The binding site on this PqqD family protein (HPr-rel-A system, Aromatoleum) poses a problem of mixed chemistry. Its strands present aromatic and aliphatic side chains, with acidic residues and small polar loops close by, so a nanobody must cover greasy surface while accommodating charges and backbone groups. All structures here are computed, as is every judgment that a mutation strengthens, weakens or preserves binding.

Target sequence: MTLSVLHGRAFVFSPQWRDEGVSVLFDSNSGDYWLLSPLAREIVRHATEAGPADASAMIRHVGTQAVVLDGVDSGEATIRRVIDELVQLSILAHT

Starting nanobody: QVQLVESGGGLVQAGGSLRLSCAASGRTSSIGMMGWFRQAPGKERESVAAIFFIGDWTHYADSVKGRFTISRDNSKNTVYLQMNSLKPEDTAVYYCAARGPPDRGGRPPPRYWGQGTQVTVSS

In silico complex, binder last:
């Protein structure tokens, strides 16, 4: 199963400047925006930079990075749940 | 229900300045960001600048960074776009836009648009 950024998105990330590392994800094409947790931010950042990618490879990469995200539960099940939420929000898509 | 009323467009010579205003009325407590988009003839609409009420974050398109400034007046629910050093390629219809706060698991919040104001920059 391949994951990618939803077609037509032009994402821009705010700095992480809220207490819990929350940031804004802004789509400059639609004007939509979302608030992202540190884990969600890393997932979207990787998908944006790497392009379409196998979901298992994404989970492994983010799992390695999420250990560095301090205090975040980064188990595979948690990452998979966040990916599903990002797909439901029309940020990511299965391709 | 939010209404957006734009003003300040017009004709200006290259190198000149204009200030656009957008006043929001209605259920303005449901607005989480306001911004400006523009559409030139034959081109797709593009984001110009956005100001996010959550935090002190603004975003500018690369093509306008350093020349345009977005600001807000919270007491009037008004945002401004100060446009300096205008170029002919800035010629477009400029639209004010507003969005509600994001919805965690549901539909996107309603999107509000103004009717647009023409900006024409002559060489």

Residues are numbered sequentially along each chain, without an antibody numbering scheme, and all mutations are in the binder. The starting design, which is the first running best, lays CDR2 across target V12, V24 and F26. Its CDR3 meets target Y33 and W34, while binder R99 and R111 form salt bridges with target D32.

## Trial 1: F52V and I54T

The predicted affinity of the F52V/I54T variant, set against the running best, comes out behind. Binder F52 rests against target V24, F26 and Y33, whereas valine no longer reaches F26. Position 54 trades target L35 for W17, and binder W57 loses target F13 and P15. Shrinking both side chains probably leaves this hydrophobic patch underfilled.

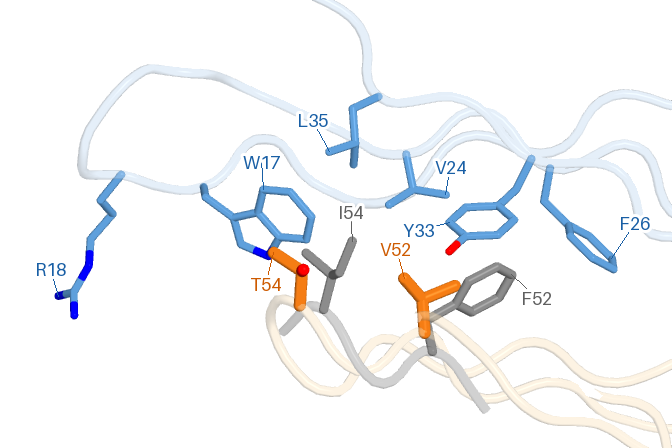
F52V and I54T near target W17, V24, F26, Y33 and L35, with old side chains gray, new ones orange and target residues blue. Throughout, dashed lines are the polar contacts of just the one model drawn; the discussion ignores those that don't recur across predictions.

## Trial 2: G55I and H59I

As a result of G55I and H59I, predicted affinity is lost. Isoleucine 55 reaches target W17 and V24, but isoleucine 59 keeps only F26 of the target V12/F26 pair that histidine covers. Binder M33 also leaves target F26. These losses may outweigh the added nonpolar contact.

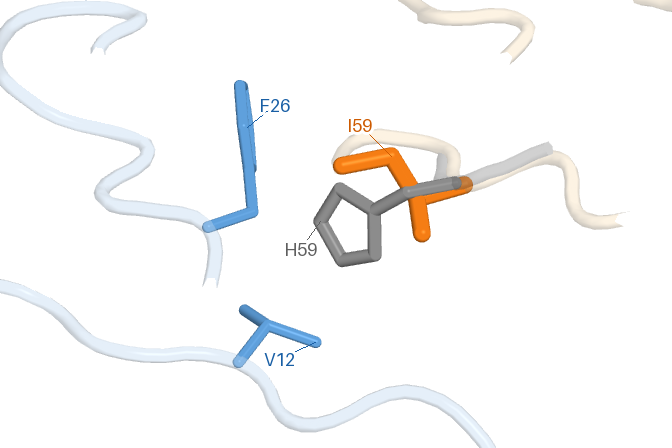
H59I beside target V12 and F26.

## Trial 3: P101A and R107P

P101A with R107P is likely an improvement, and the variant becomes the running best. Position 101 only grazes target Y33 either way, but proline 107 settles against target L89, where arginine had no lasting partner. Binder G105 gains a backbone hydrogen bond with target L35, and binder P102 and R104 reach target L35 and V22. Moving a proline may reshape CDR3 favorably, although binder M33, S47 and I54 give up contacts.

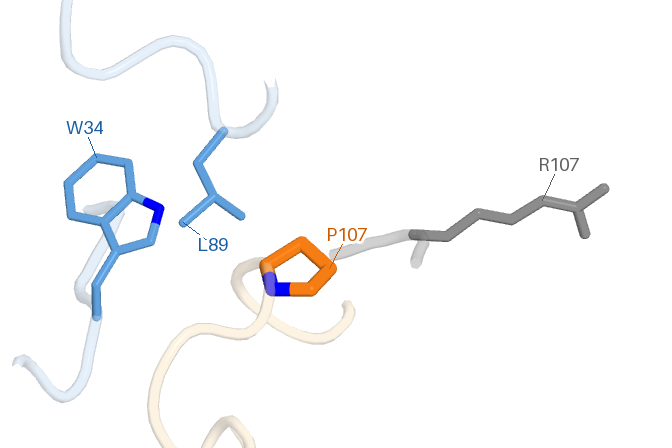
R107P near target W34 and L89, with the old binder laid onto the new pose.

## Trial 4: R104K and G106K

The R104K/G106K change is predicted to hurt binding. Lysine 104 abandons target V22 and only brushes E85, while lysine 106 finds no stable partner. The bond between binder G105 and target L35 disappears, suggesting that the loop shifts away from the strand.

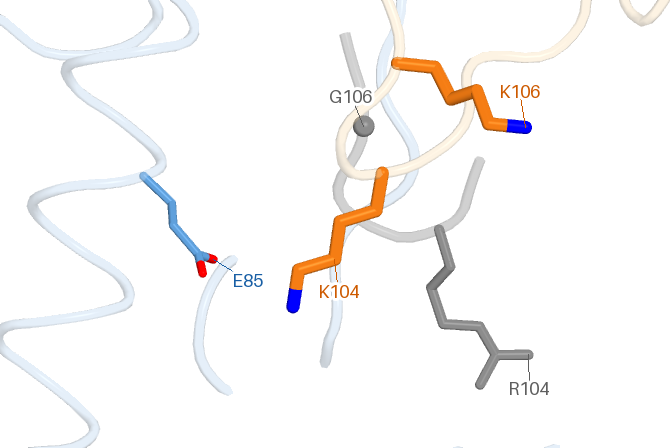
R104K and G106K with target E85, the old binder laid onto the new pose.

## Trial 5: F52L and G100V

Relative to the running best, F52L/G100V is predicted to bind far worse. The mutations remove the ring lying against target V24, F26 and Y33 and add a branched side chain where the binder backbone bonds to target Y33. No reliable binding arrangement emerges, so the contacts cannot identify the cause.

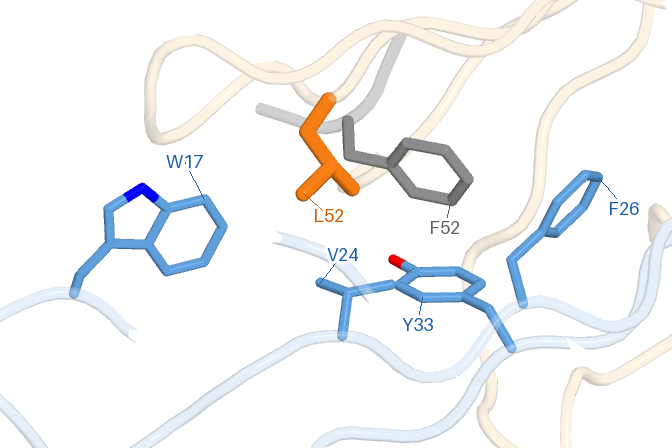
F52L near target W17, V24, F26 and Y33, with the variant laid onto the earlier design's pose.

## Trial 6: I54W and W57Y

The computed affinity of I54W/W57Y falls far behind the running best. Tryptophan 54 extends from target W17 to V24, Y33 and L35. Tyrosine 57, however, retains only target P15 and W17, losing V12, F13, S14, V24 and F26. Extra bulk at 54 seems unable to replace the broad indole at 57, and may itself displace it.

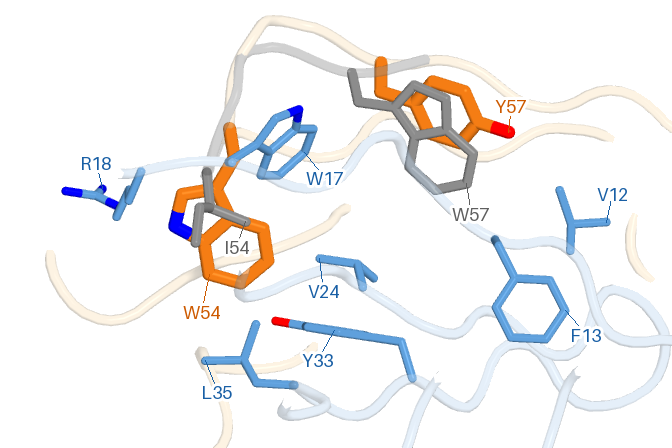
I54W and W57Y among target V12, F13, W17, V24, Y33 and L35.

## Trial 7: W57T and R111L

With W57T and R111L, much of the predicted affinity is lost. Threonine is too small to span the surface beneath binder W57, and leucine cannot make the hydrogen bond from binder R111 to the target S30 backbone. The complex cannot be modelled with confidence. Losing the indole is a plausible cause, but is not tested alone.

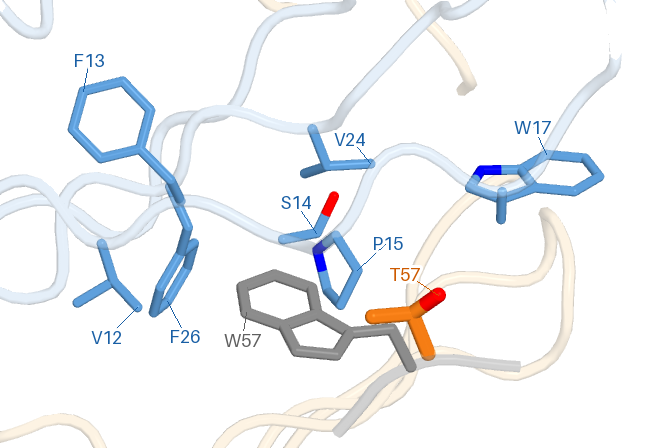
W57T beside target V12, F13, S14, P15, W17, V24 and F26.

## Trial 8: G100W and P107N

G100W with P107N is likely a setback. Tryptophan 100 keeps the backbone hydrogen bond to target Y33 but adds no contact. Asparagine 107 loses proline's hold on target L89, consistent with that leucine preferring a nonpolar neighbor.

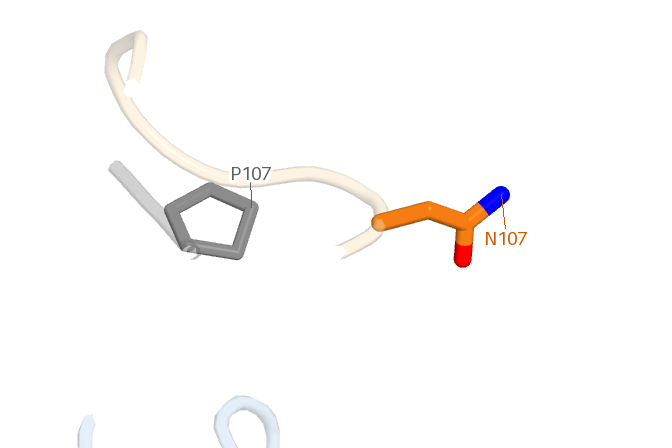
P107N, with the old binder laid onto the new pose and no target residue close enough to draw.

## Trial 9: A101E, D103P and R104I

The combination of A101E, D103P and R104I is predicted to help binding, and all are carried into the new running best. Isoleucine 104 keeps target V22 and adds L35 and S37, a largely aliphatic surface that suits its hydrocarbon side chain. Glutamate 101 also leans on target L35. Proline 103, like the aspartate before it, only skims that residue, but may stiffen the loop. The individual contributions are unresolved.

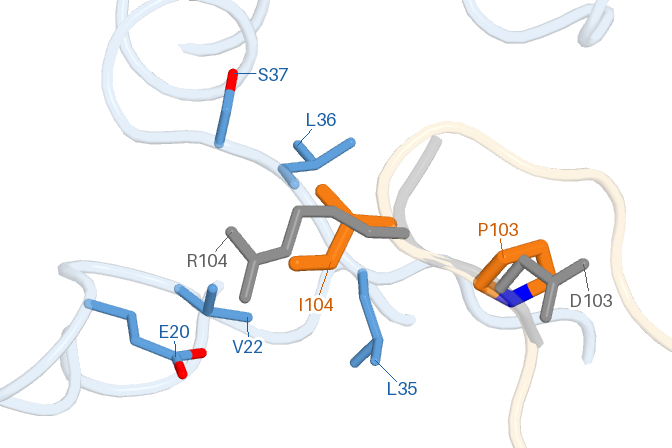
R104I and D103P near target E20, V22, L35 and S37.

## Trial 10: P102Y and P108W

Relative to the running best, P102Y/P108W is expected to bind much more weakly. The original prolines flank target W34, with 102 also touching target Y33 and 108 touching target D32. Tyrosine 102 swaps Y33 for target L89, tryptophan 108 makes no persistent contact, and binder I104 leaves target V22 and L35. The compact, rigid prolines may both fit the surface and position the loop.

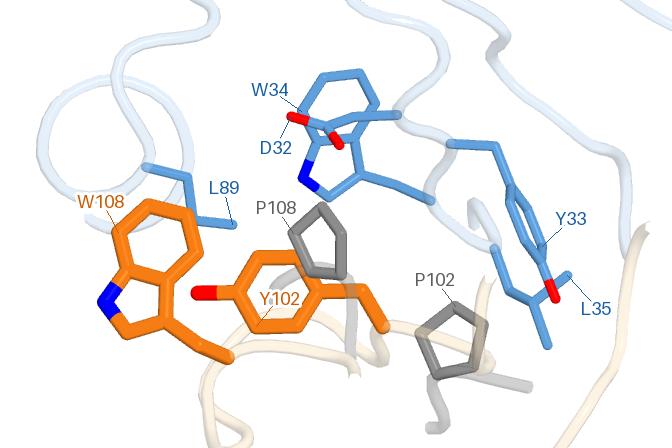
P102Y and P108W around target D32, Y33, W34, L35 and L89.

## Trial 11: G32K, G100D and R111D

The modelled affinity of G32K/G100D/R111D comes out behind. Binder positions 32 and 100 engage target Y33 much as before, while aspartate 111 loses the hydrogen bond to the target S30 backbone. New carboxylates near acidic target D32 could also be unfavorable, although no direct repulsion is seen.

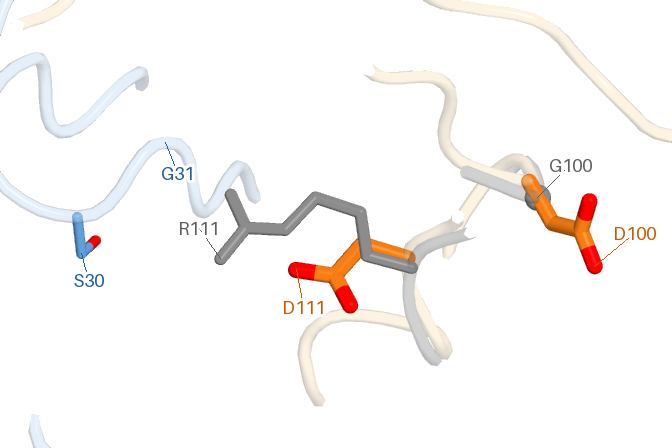
G100D and R111D near target S30 and G31.

## Trial 12: E101Y and G106Y

As a result of E101Y and G106Y, predicted affinity drops sharply. Tyrosine 101 loses target L35, and tyrosine 106 merely brushes target L89. Binder I104 leaves target V22 and L35, and binder G105 loses its backbone bond. The rings probably dislodge the loop, a cost that a restored salt bridge from binder R111 to target D32 does not offset.

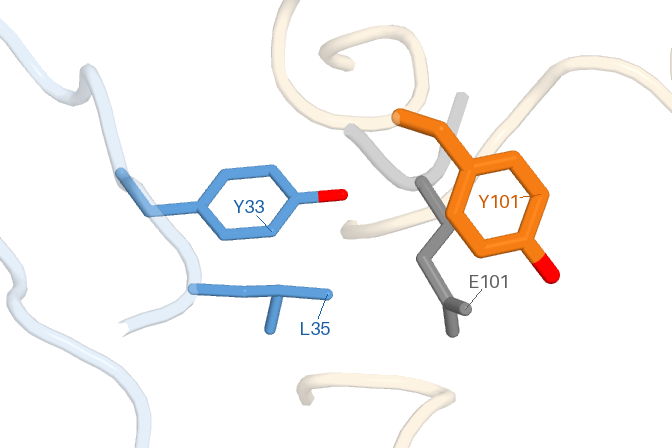
E101Y near target Y33 and L35.

## Trial 13: E101S and G105D

E101S with G105D is likely a wash, so the running best stands. Aspartate 105 preserves the backbone bond to target L35 and adds hydrogen bonds to target S37, but approaches the like charge of target E85. Binder positions 101 and 104 both loosen their hold on target L35. Gains and losses may cancel.

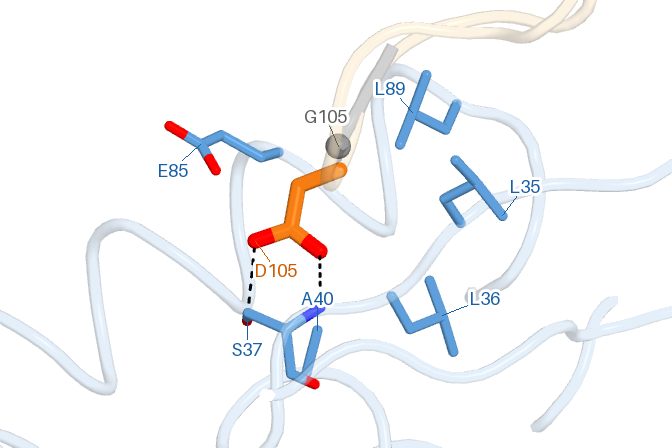
G105D near target L35, S37, E85 and L89.

## Trial 14: G55K and R111M

The G55K/R111M change is predicted to help binding and becomes the running best. Where glycine scarcely met target W17, lysine 55 lies along W17 and E20 and forms a salt bridge with target D19. Its hydrocarbon stem and charged tip suit this aromatic and acidic edge. Methionine 111 exchanges the bond to target S30 for contact with target G31, and the backbone bond to target Y33 passes from binder G100 to binder G32. Neither mutation can be credited alone.

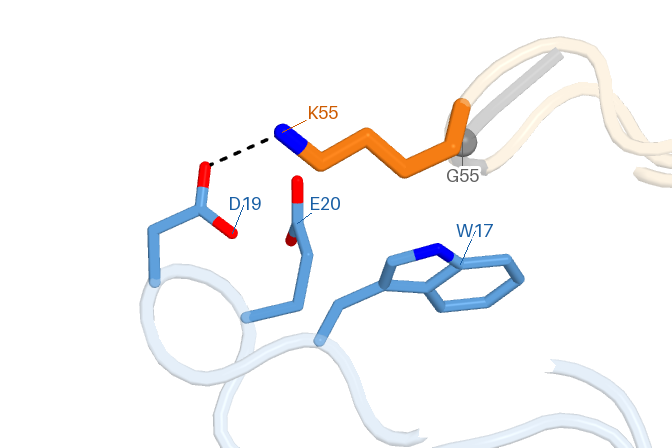
G55K beside target W17, D19 and E20.

## Trial 15: I54T and G106W

Relative to the running best, I54T/G106W is predicted to bind worse. Threonine 54 loses target W17 and E20, and neighboring binder K55 loses its salt bridge to target D19. Tryptophan 106 engages target W34 and L89 no more than glycine does. As in trial 1, threonine may be too small or polar to support CDR2.

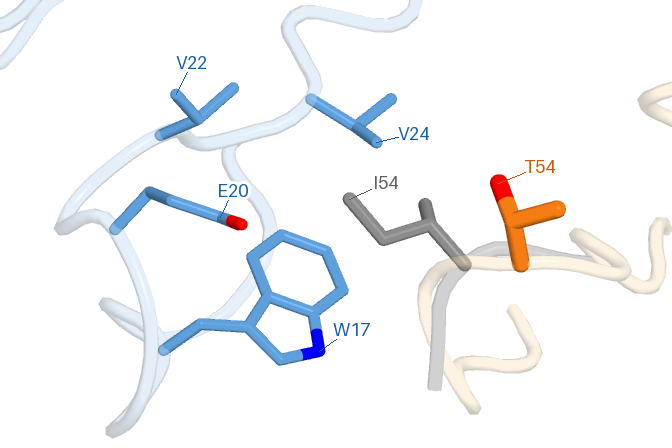
I54T near target W17, E20, V22 and V24.

## Trial 16: G100H and P103G

The predicted affinity of G100H/P103G comes out about even, and neither mutation is kept. Both before and after, position 100 makes only glancing contact with target Y33, as does 103 with target L35. Their peripheral placement in this design may explain the tolerance.

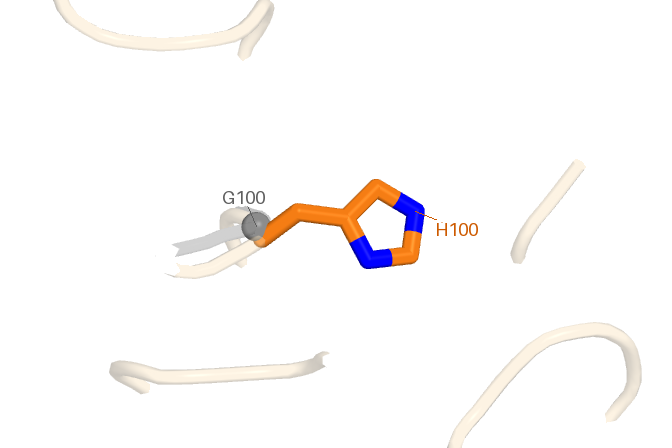
G100H, with no target residue close enough to draw.

## The resulting design

The best design overall comes from trial 14 and differs from the start by G55K, P101E, D103P, R104I, R107P and R111M. It is predicted to bind far better than the starting nanobody, with a confidently modelled interface.

Final sequence: QVQLVESGGGLVQAGGSLRLSCAASGRTSSIGMMGWFRQAPGKERESVAAIFFIKDWTHYADSVKGRFTISRDNSKNTVYLQMNSLKPEDTAVYYCAARGEPPIGGPPPPMYWGQGTQVTVSS

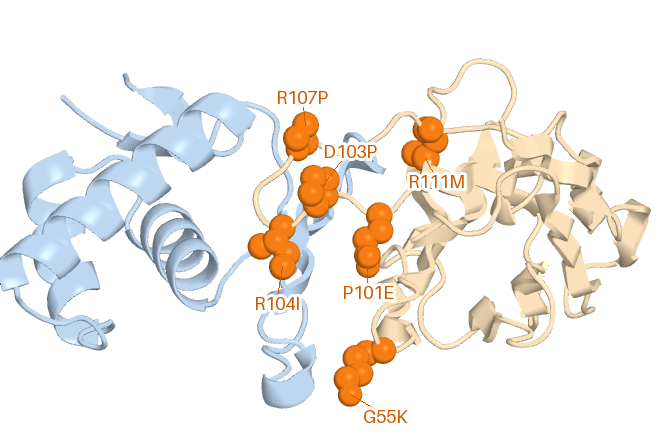
The final complex, with the target pale blue, the binder pale orange and side chains that differ from the start as orange spheres.

## What the target asks of a binder

Because mutations arrive in groups, preferences at single positions remain inferences. In CDR2, the predictions favor aromatic F52, W57 and H59 over the target surface formed by V12, W17, V24, F26 and Y33. Beside them, aliphatic I54 and long, cationic K55 suit the target's W17/D19/E20 edge.

In CDR3, they favor prolines at 102, 107 and 108 around target W34 and L89, isoleucine at 104 against target V22 and L35, and a backbone at 105 placed to bond with L35. Binder R99 supplies the salt bridge to target D32, while position 111 can be an uncharged methionine.

The predictions argue against shrinking the CDR2 aromatics or I54, replacing the contacting prolines, and putting large side chains at 106. Added bulk or polar bonds are not expected to pay when they cost the grip on target L35.